User: Which surface of the KTSC domain-containing protein does this antibody Fv cover?

Target: MFFIPAARNTIKSSSVEQLEISPATNQALVTYKGGNQYLYSNIDEDAMFDVIFYNVKSFGKWVNDNCKTAGVACFPIAA

Starting design: VH: QVQLQESGPGLVAPSQSLSITCTVSGFSISRKYFNWVRQPPGKGLEWLGMIDYDGDTTYNSALKSRLSISKDNSKSQVFLKMNSLHTDDTARYYCARITGAKTDYWGQGTTVTVSS VL: DIVLTQSPASLSASVGETVTITCRASGNIGVNLAWYQQKQGKSPQLLVYYISFLADGVPSRFSGSGSGTQYSLKINSLQPDDFGSYYCQHFLDRKSTFGGGTKLEIK

The predicted pose of the binder on its target:
Amino acid sequence: MFFIPAARNTIKSSSVEQLEISPATNQALVTYKGGNQYLYSNIDEDAMFDVIFYNVKSFGKWVNDNCKTAGVACFPIAA
Amino acid sequence: QVQLQESGPGLVAPSQSLSITCTVSGFSISRKYFNWVRQPPGKGLEWLGMIDYDGDTTYNSALKSRLSISKDNSKSQVFLKMNSLHTDDTARYYCARITGAKTDYWGQGTTVTVSS
Amino acid sequence: DIVLTQSPASLSASVGETVTITCRASGNIGVNLAWYQQKQGKSPQLLVYYISFLADGVPSRFSGSGSGTQYSLKINSLQPDDFGSYYCQHFLDRKSTFGGGTKLEIK
């Protein structure tokens, strides 16, 4: 599945450098400051609309609320 | 069984205000986005605005000064208000739910006629 | 704001034919382009979301495609149930618009 980058709306500083999503597969590819990258799977589909509508105000908060929850798998990506 | 049903005034005089209630059943509205859309007789669909699950709203730029969208999670209701009505505001008004990337459920709509 | 221009405004075709309806955007609209079918006197129904993904229950003879500013809905092997009006819609940067619609009539 093809990943699309999220755009920031209004953002203070954050631990997340880049957020990309694959909305049809409910996945996010998160690049943290420092360059570490993780793939998150089984994310709530309603969280995908926040990103594609450009309604995410903080990438760090979005990742904490939607990616760091029970049922969401996390896989590190080799650099 | 997800259901959305719009309820509005039917006939309204020009310069007055329009209020429409979308009553929702079959799911909790606290975690969903909702659209309001209208369709003048014989014409196409026009997006009016949207409310997110936090209650933040965005509106059609041409109509923004006359529109207000709100909701009441405890009553499972979403509201549309439009001020300073014109005869051009005559239309069928719909509320519609968004799930993920899909506008997947629409109400049947309610017709509002603006006439003196 | 983005303007979506649909063409043609109306179209006549026979059962079994393939038709294509287009939606042109006045600027890049990202990935959230949807298509709806509306039958006379009924509410719109979702056909396609994210440009090319079919909504549940939509037959595979419907397909969406496009990128940038040009998008298409293709209906293969038209059935009698396919006539009605079709609309594109986008969501971008906390705004949305609909195209002007295409009326599909059976010959």

Advisor: It covers a largely helical patch where the target's Phe49, Ile52 and Phe53 lie beside acidic Glu45, Asp46 and Asp50, followed by a loop bearing Tyr54, Asn55 and Lys57. Numbering runs sequentially along the target, heavy chain (HC) and light chain (LC). All structures and outcomes here are computed, and none is measured.

User: What happens in the first trial, HC K32L with LC F91L?

Advisor: The variant is a far poorer predicted binder. In the parent sequence, HC Lys32 forms a salt bridge with target Asp46, and LC Phe91 rests against target Phe49 and Phe53. Leucine supplies neither charge nor ring, but the variant cannot be placed reliably, so its contacts are unknown.

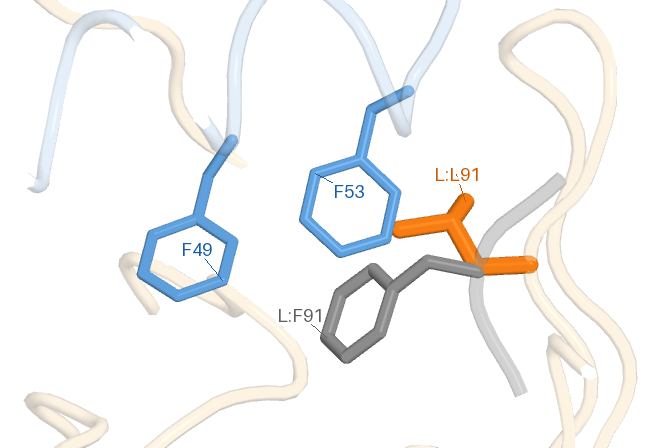
LC F91L near target Phe49 and Phe53, with the old side chain gray, the new one orange and target residues blue. In every panel, a dashed line is a polar contact in that particular model; some don't hold up in repeat predictions, and the text doesn't count them.

User: And HC Y33K with LC D93I?

Advisor: Expect a much weaker binder, with an uncertain pose. HC Tyr33 normally meets target Phe49 and Phe53 while hydrogen bonding to Asp50 and Asn55, a dual role lysine probably cannot fill. LC Asp93, which lies against target Tyr54, may also matter.

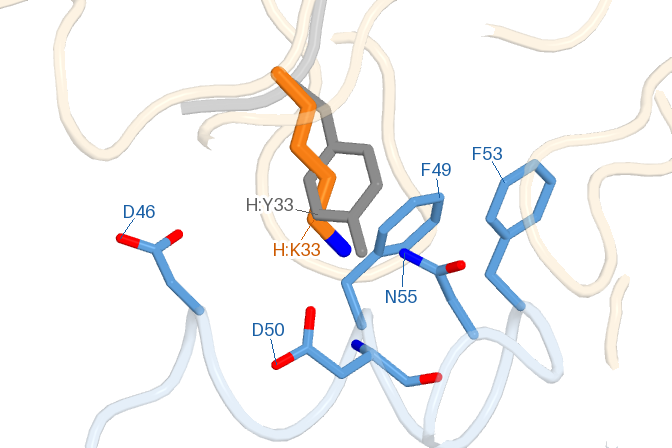
HC Y33K overlaid on the parent pose, near target Phe49, Asp50, Phe53 and Asn55.

User: What about HC Y33L with LC R94K?

Advisor: This is a poorer predicted binder, with no dependable pose. Leucine is hydrophobic but lacks tyrosine's hydroxyl. The parent's LC Arg94 leans on target Phe53, hydrogen bonds with it backbone to backbone, and also bonds to Asn55. Lysine keeps the charge but lacks arginine's flat guanidinium group.

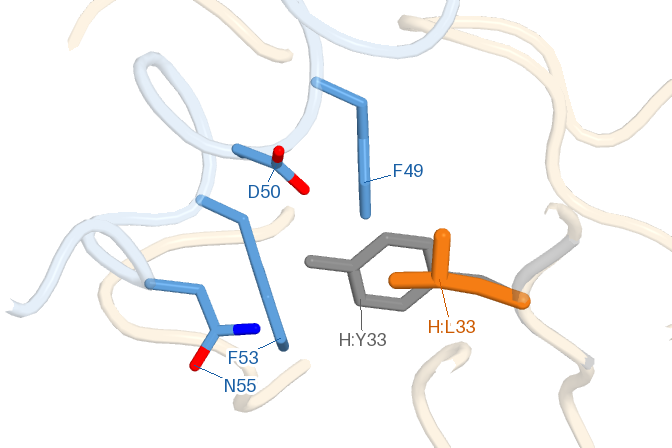
HC Y33L overlaid on the parent pose, near target Phe49, Asp50, Phe53 and Asn55.

User: How do LC F91V and L92I fare?

Advisor: They give a far poorer predicted binder, whose placement is unclear. Valine may be too short to reach the target's Phe49 and Phe53, while isoleucine reshapes LC Leu92, the residue against target Tyr54.

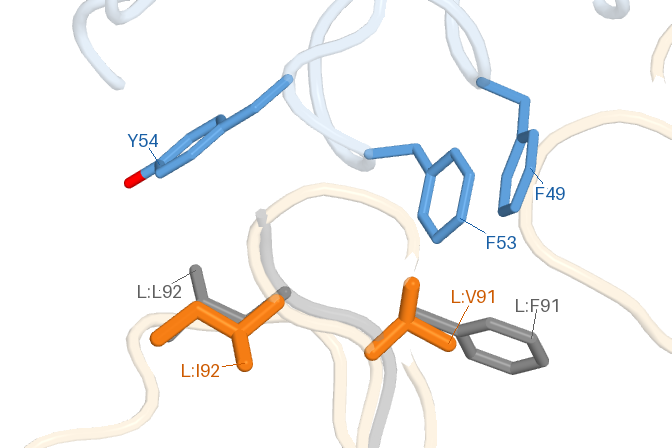
LC F91V and L92I overlaid on the parent pose, near target Phe49, Phe53 and Tyr54.

User: Suppose HC Y33K, D52R, I98V and G100L come together?

Advisor: The result is expected to be a much weaker binder, and its pose is unresolved. Besides removing HC Tyr33, the mutations alter HC Asp52, which hydrogen bonds to target Asn55; HC Ile98, which touches target Phe49; and HC Gly100, whose backbone bonds to target Asp46. The new arginine might also repel target Lys57.

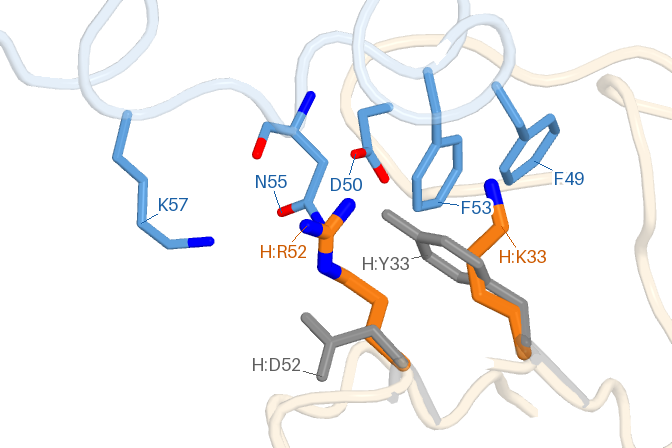
HC Y33K and D52R overlaid on the parent pose, near target Phe49, Asp50, Asn55 and Lys57.

User: And HC K32N with LC F91A, R94A and K95M?

Advisor: That makes a far poorer predicted binder, with no trustworthy pose. Asparagine cannot form the salt bridge to target Asp46, and the alanines strip large side chains from target Phe53. LC Lys95 only grazes that ring, so it may matter less.

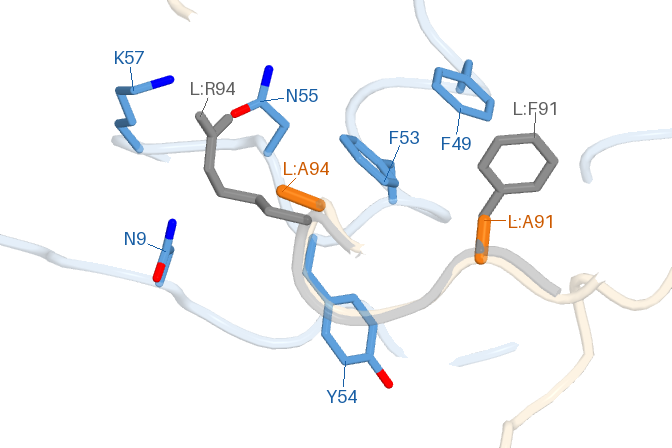
LC R94A and F91A overlaid on the parent pose, near target Phe49, Phe53 and Asn55.

User: What does LC R94H do alone?

Advisor: It is expected to be a weaker binder. The pose is uncertain, but this trial isolates the position. Histidine is shorter and mostly neutral, so arginine's reach across target Phe53 and its bond to Asn55 probably contribute.

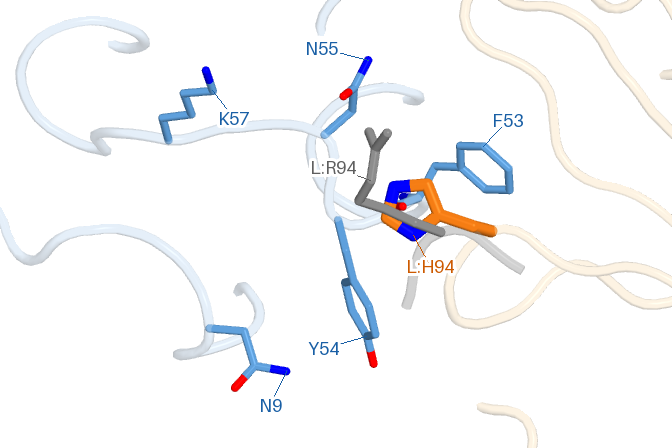
LC R94H near target Phe53, Tyr54 and Asn55.

User: What about HC Y33K with LC Y50N, F91Y and L92P?

Advisor: A far poorer predicted binder results, without a reliable pose. HC Tyr33 is gone, as is the LC Tyr50 ring that covers target Pro23 and Ile52. Proline may distort the third LC binding loop, and the added hydroxyl at LC position 91 cannot be judged separately.

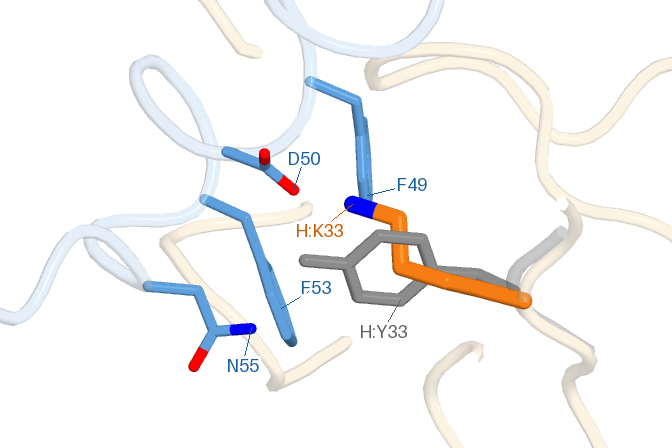
HC Y33K overlaid on the parent pose, near target Phe49, Asp50, Phe53 and Asn55.

User: What does HC Y53R do alone?

Advisor: It is a better predicted binder and becomes the parent sequence. The tyrosine touches and hydrogen bonds to target Asp50. Arginine forms a salt bridge there instead, lies along target Asp46 and Ala47, and hydrogen bonds to Asn66. A long, positive side chain seems to suit this acidic edge. Elsewhere, HC Asp52 gains a salt bridge to target Lys57, while HC Lys102 loses its bridge to target Glu45.

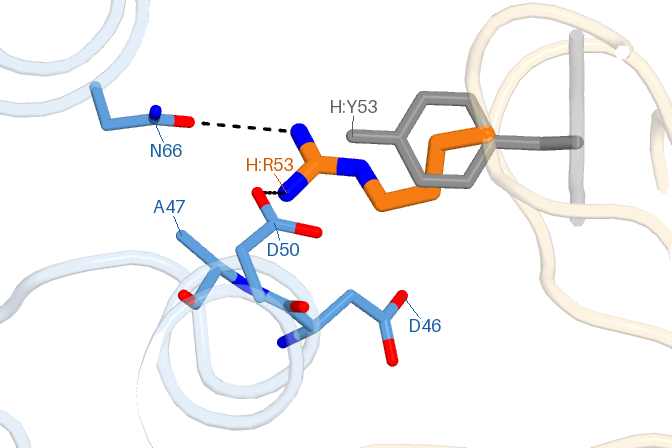
HC Y53R near target Asp46, Ala47, Asp50 and Asn66.

User: And HC R53E, T58F, I98R and A101V?

Advisor: Expect a much weaker binder, of uncertain placement. Glutamate would face target Asp50 with a like charge. The other mutations add bulk where HC Thr58 meets target Phe53, and where HC Ile98 and, faintly, Ala101 meet target Phe49. Repulsion or crowding could be responsible.

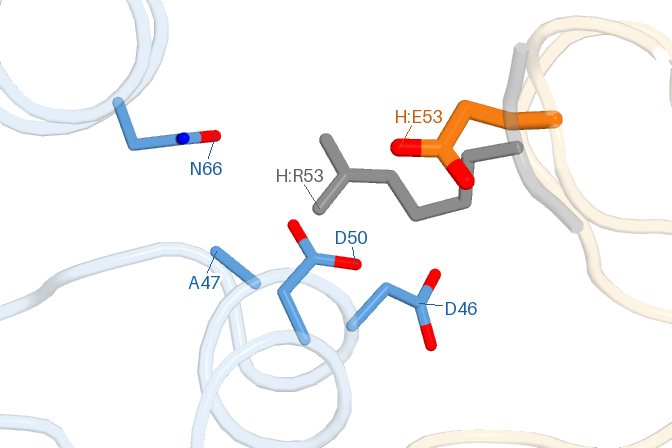
HC R53E overlaid on the parent pose, near target Asp46, Ala47, Asp50 and Asn66.

User: How about HC I98N and G100M with LC F91Y and L92F?

Advisor: This combination is a better predicted binder, and all its mutations enter the parent sequence. The pose shifts. HC Met100 trades glycine's backbone bond to target Asp46 for contact with Ile52, and LC Tyr91 meets target Ile52 and Phe53 instead of Phe49 and Phe53. HC Asn98 and LC Phe92 only brush target Phe49 and Tyr54, respectively.

HC Arg97 gains a salt bridge to target Glu45, and HC Tyr33 a backbone hydrogen bond to target Asp46. However, the bridges from HC Lys32 and Asp52 disappear, along with HC Met50's contact with target Phe49. These exchanges do not clearly explain the gain.

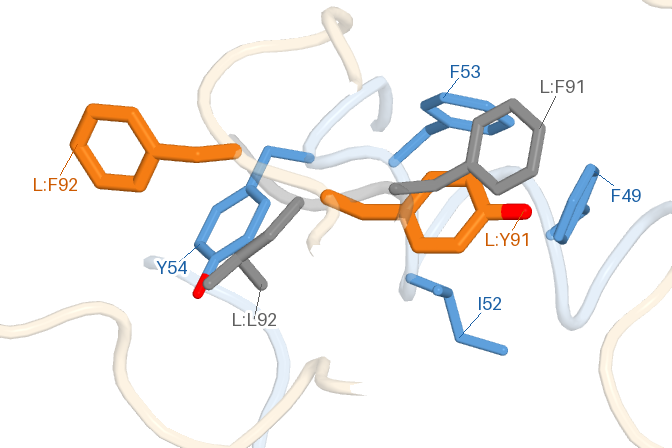
LC F91Y and L92F near target Phe49, Ile52, Phe53 and Tyr54.

User: What happens with HC M100G alone?

Advisor: Predicted binding is about the same, so the parent sequence stays. Glycine gives up methionine's contact with target Ile52 and finds no lasting replacement, while LC Tyr50 regains target Pro23. The methionine appears dispensable.

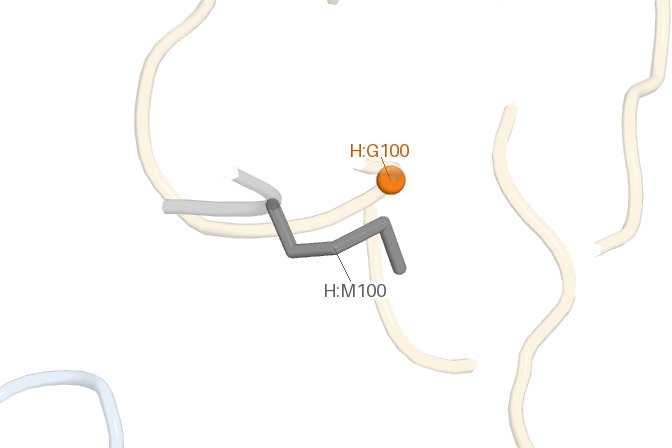
HC M100G, with the old binder overlaid on the new pose and no target residue close enough to draw.

User: And HC M100G together with LC Y91F?

Advisor: This is expected to be a stronger binder, and it becomes the parent sequence. The pose shifts again: LC Phe91 returns from target Ile52 to Phe49, keeping Phe53, and the HC Gly100 backbone bonds to target Asp46. HC Lys32 and Asp52 recover their salt bridges and HC Met50 regains target Phe49, though HC Tyr33 lets go of target Asp46.

Since M100G alone changes little, the gain points to Y91F, at least alongside glycine. A ring without a hydroxyl may fit better against the target's phenylalanines.

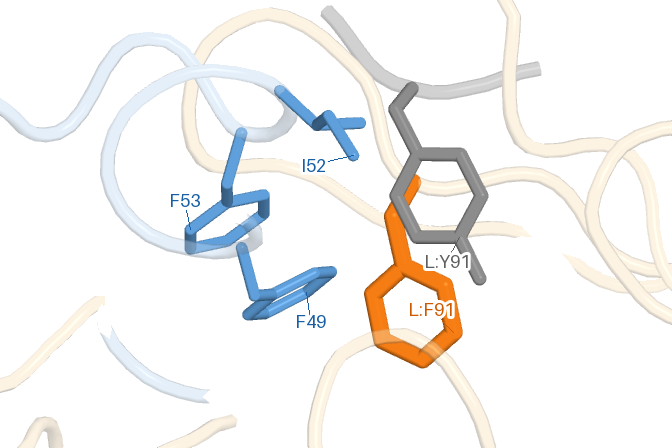
LC Y91F near target Phe49, Ile52 and Phe53.

User: What about HC R53V with LC N32S?

Advisor: The variant is a far poorer predicted binder, with an unclear pose. Valine cannot reproduce arginine's bonds to target Asp50 and Asn66. That seems the likelier cause, since LC Asn32 only skims target Phe49 and Ile52.

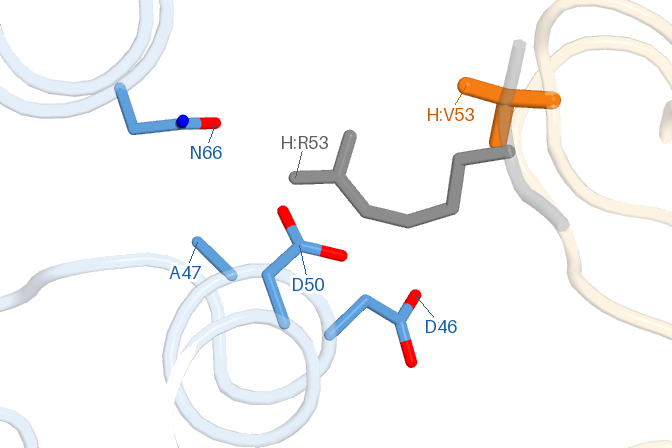
HC R53V overlaid on the parent pose, near target Asp46, Ala47, Asp50 and Asn66.

User: And LC F53L with LC F91D?

Advisor: They are expected to make a much weaker binder, which cannot be placed reliably. The LC Phe53 ring that rests on target Ala24 is removed, and aspartate would put a charge against target Phe49 and Phe53, probably at a high cost.

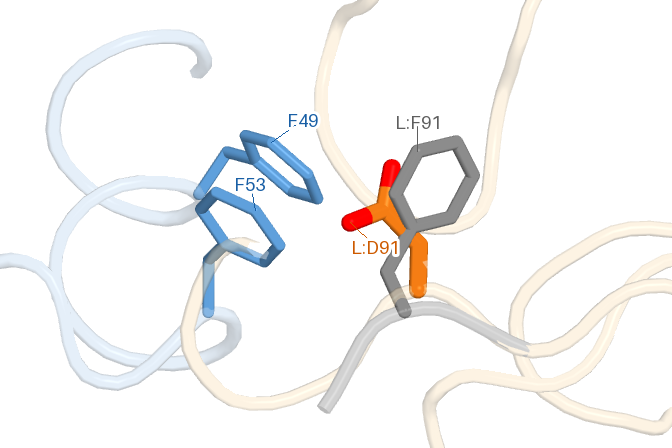
LC F91D overlaid on the parent pose, near target Phe49 and Phe53.

User: How does HC R53S fare with LC Y50E, D93L and R94K?

Advisor: It is a far poorer predicted binder, its pose unresolved. Serine cannot form the bridge to target Asp50, and glutamate brings charge toward hydrophobic target Pro23 and Ile52. In the parent sequence, LC Asp93 and Arg94 both make backbone bonds with target Phe53, and the arginine also meets target Asn9 and Asn55. Any of these mutations could contribute.

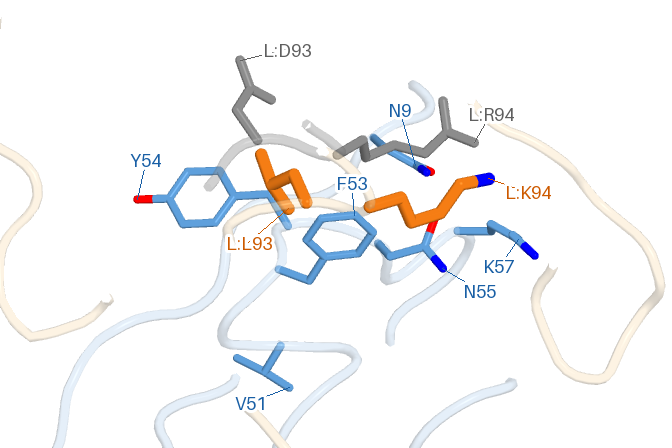
LC R94K and D93L overlaid on the parent pose, near target Asn9, Phe53, Tyr54 and Asn55.

User: Which design is best overall?

Advisor: The one carrying HC Y53R, HC I98N and LC L92F is a far better predicted binder than the start, with a confidently modelled interface. Only Y53R is isolated by a trial. The other two help as a pair, for reasons the contacts leave unclear.

Final design: VH: QVQLQESGPGLVAPSQSLSITCTVSGFSISRKYFNWVRQPPGKGLEWLGMIDRDGDTTYNSALKSRLSISKDNSKSQVFLKMNSLHTDDTARYYCARNTGAKTDYWGQGTTVTVSS VL: DIVLTQSPASLSASVGETVTITCRASGNIGVNLAWYQQKQGKSPQLLVYYISFLADGVPSRFSGSGSGTQYSLKINSLQPDDFGSYYCQHFFDRKSTFGGGTKLEIK

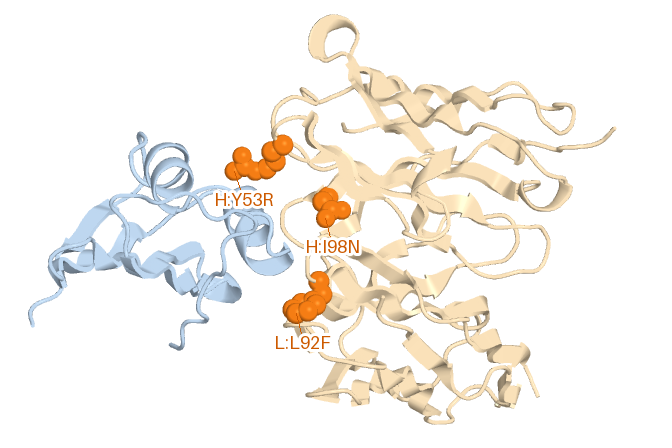
The final complex, with the target pale blue, the binder pale orange and side chains that differ from the start as orange spheres.

User: So what does this target want from a binder?

Advisor: The predictions favor aromatic cover for target Phe49 and Phe53, from HC Tyr33 and LC Phe91, supported by HC Met50. Around that core, they favor complementary charges: HC Arg53 at target Asp50, HC Lys32 at target Asp46, and HC Asp52, Asp54 and Asp56 at target Lys57. LC Arg94 suits target Phe53 and Asn55, while LC Tyr50 and Phe92 cover target Ile52 and Tyr54, respectively.

They disfavor histidine at LC position 94. With less certainty, because these mutations come in groups, they also argue against non-aromatic residues at HC position 33 or LC position 91, and short or acidic ones at HC position 53.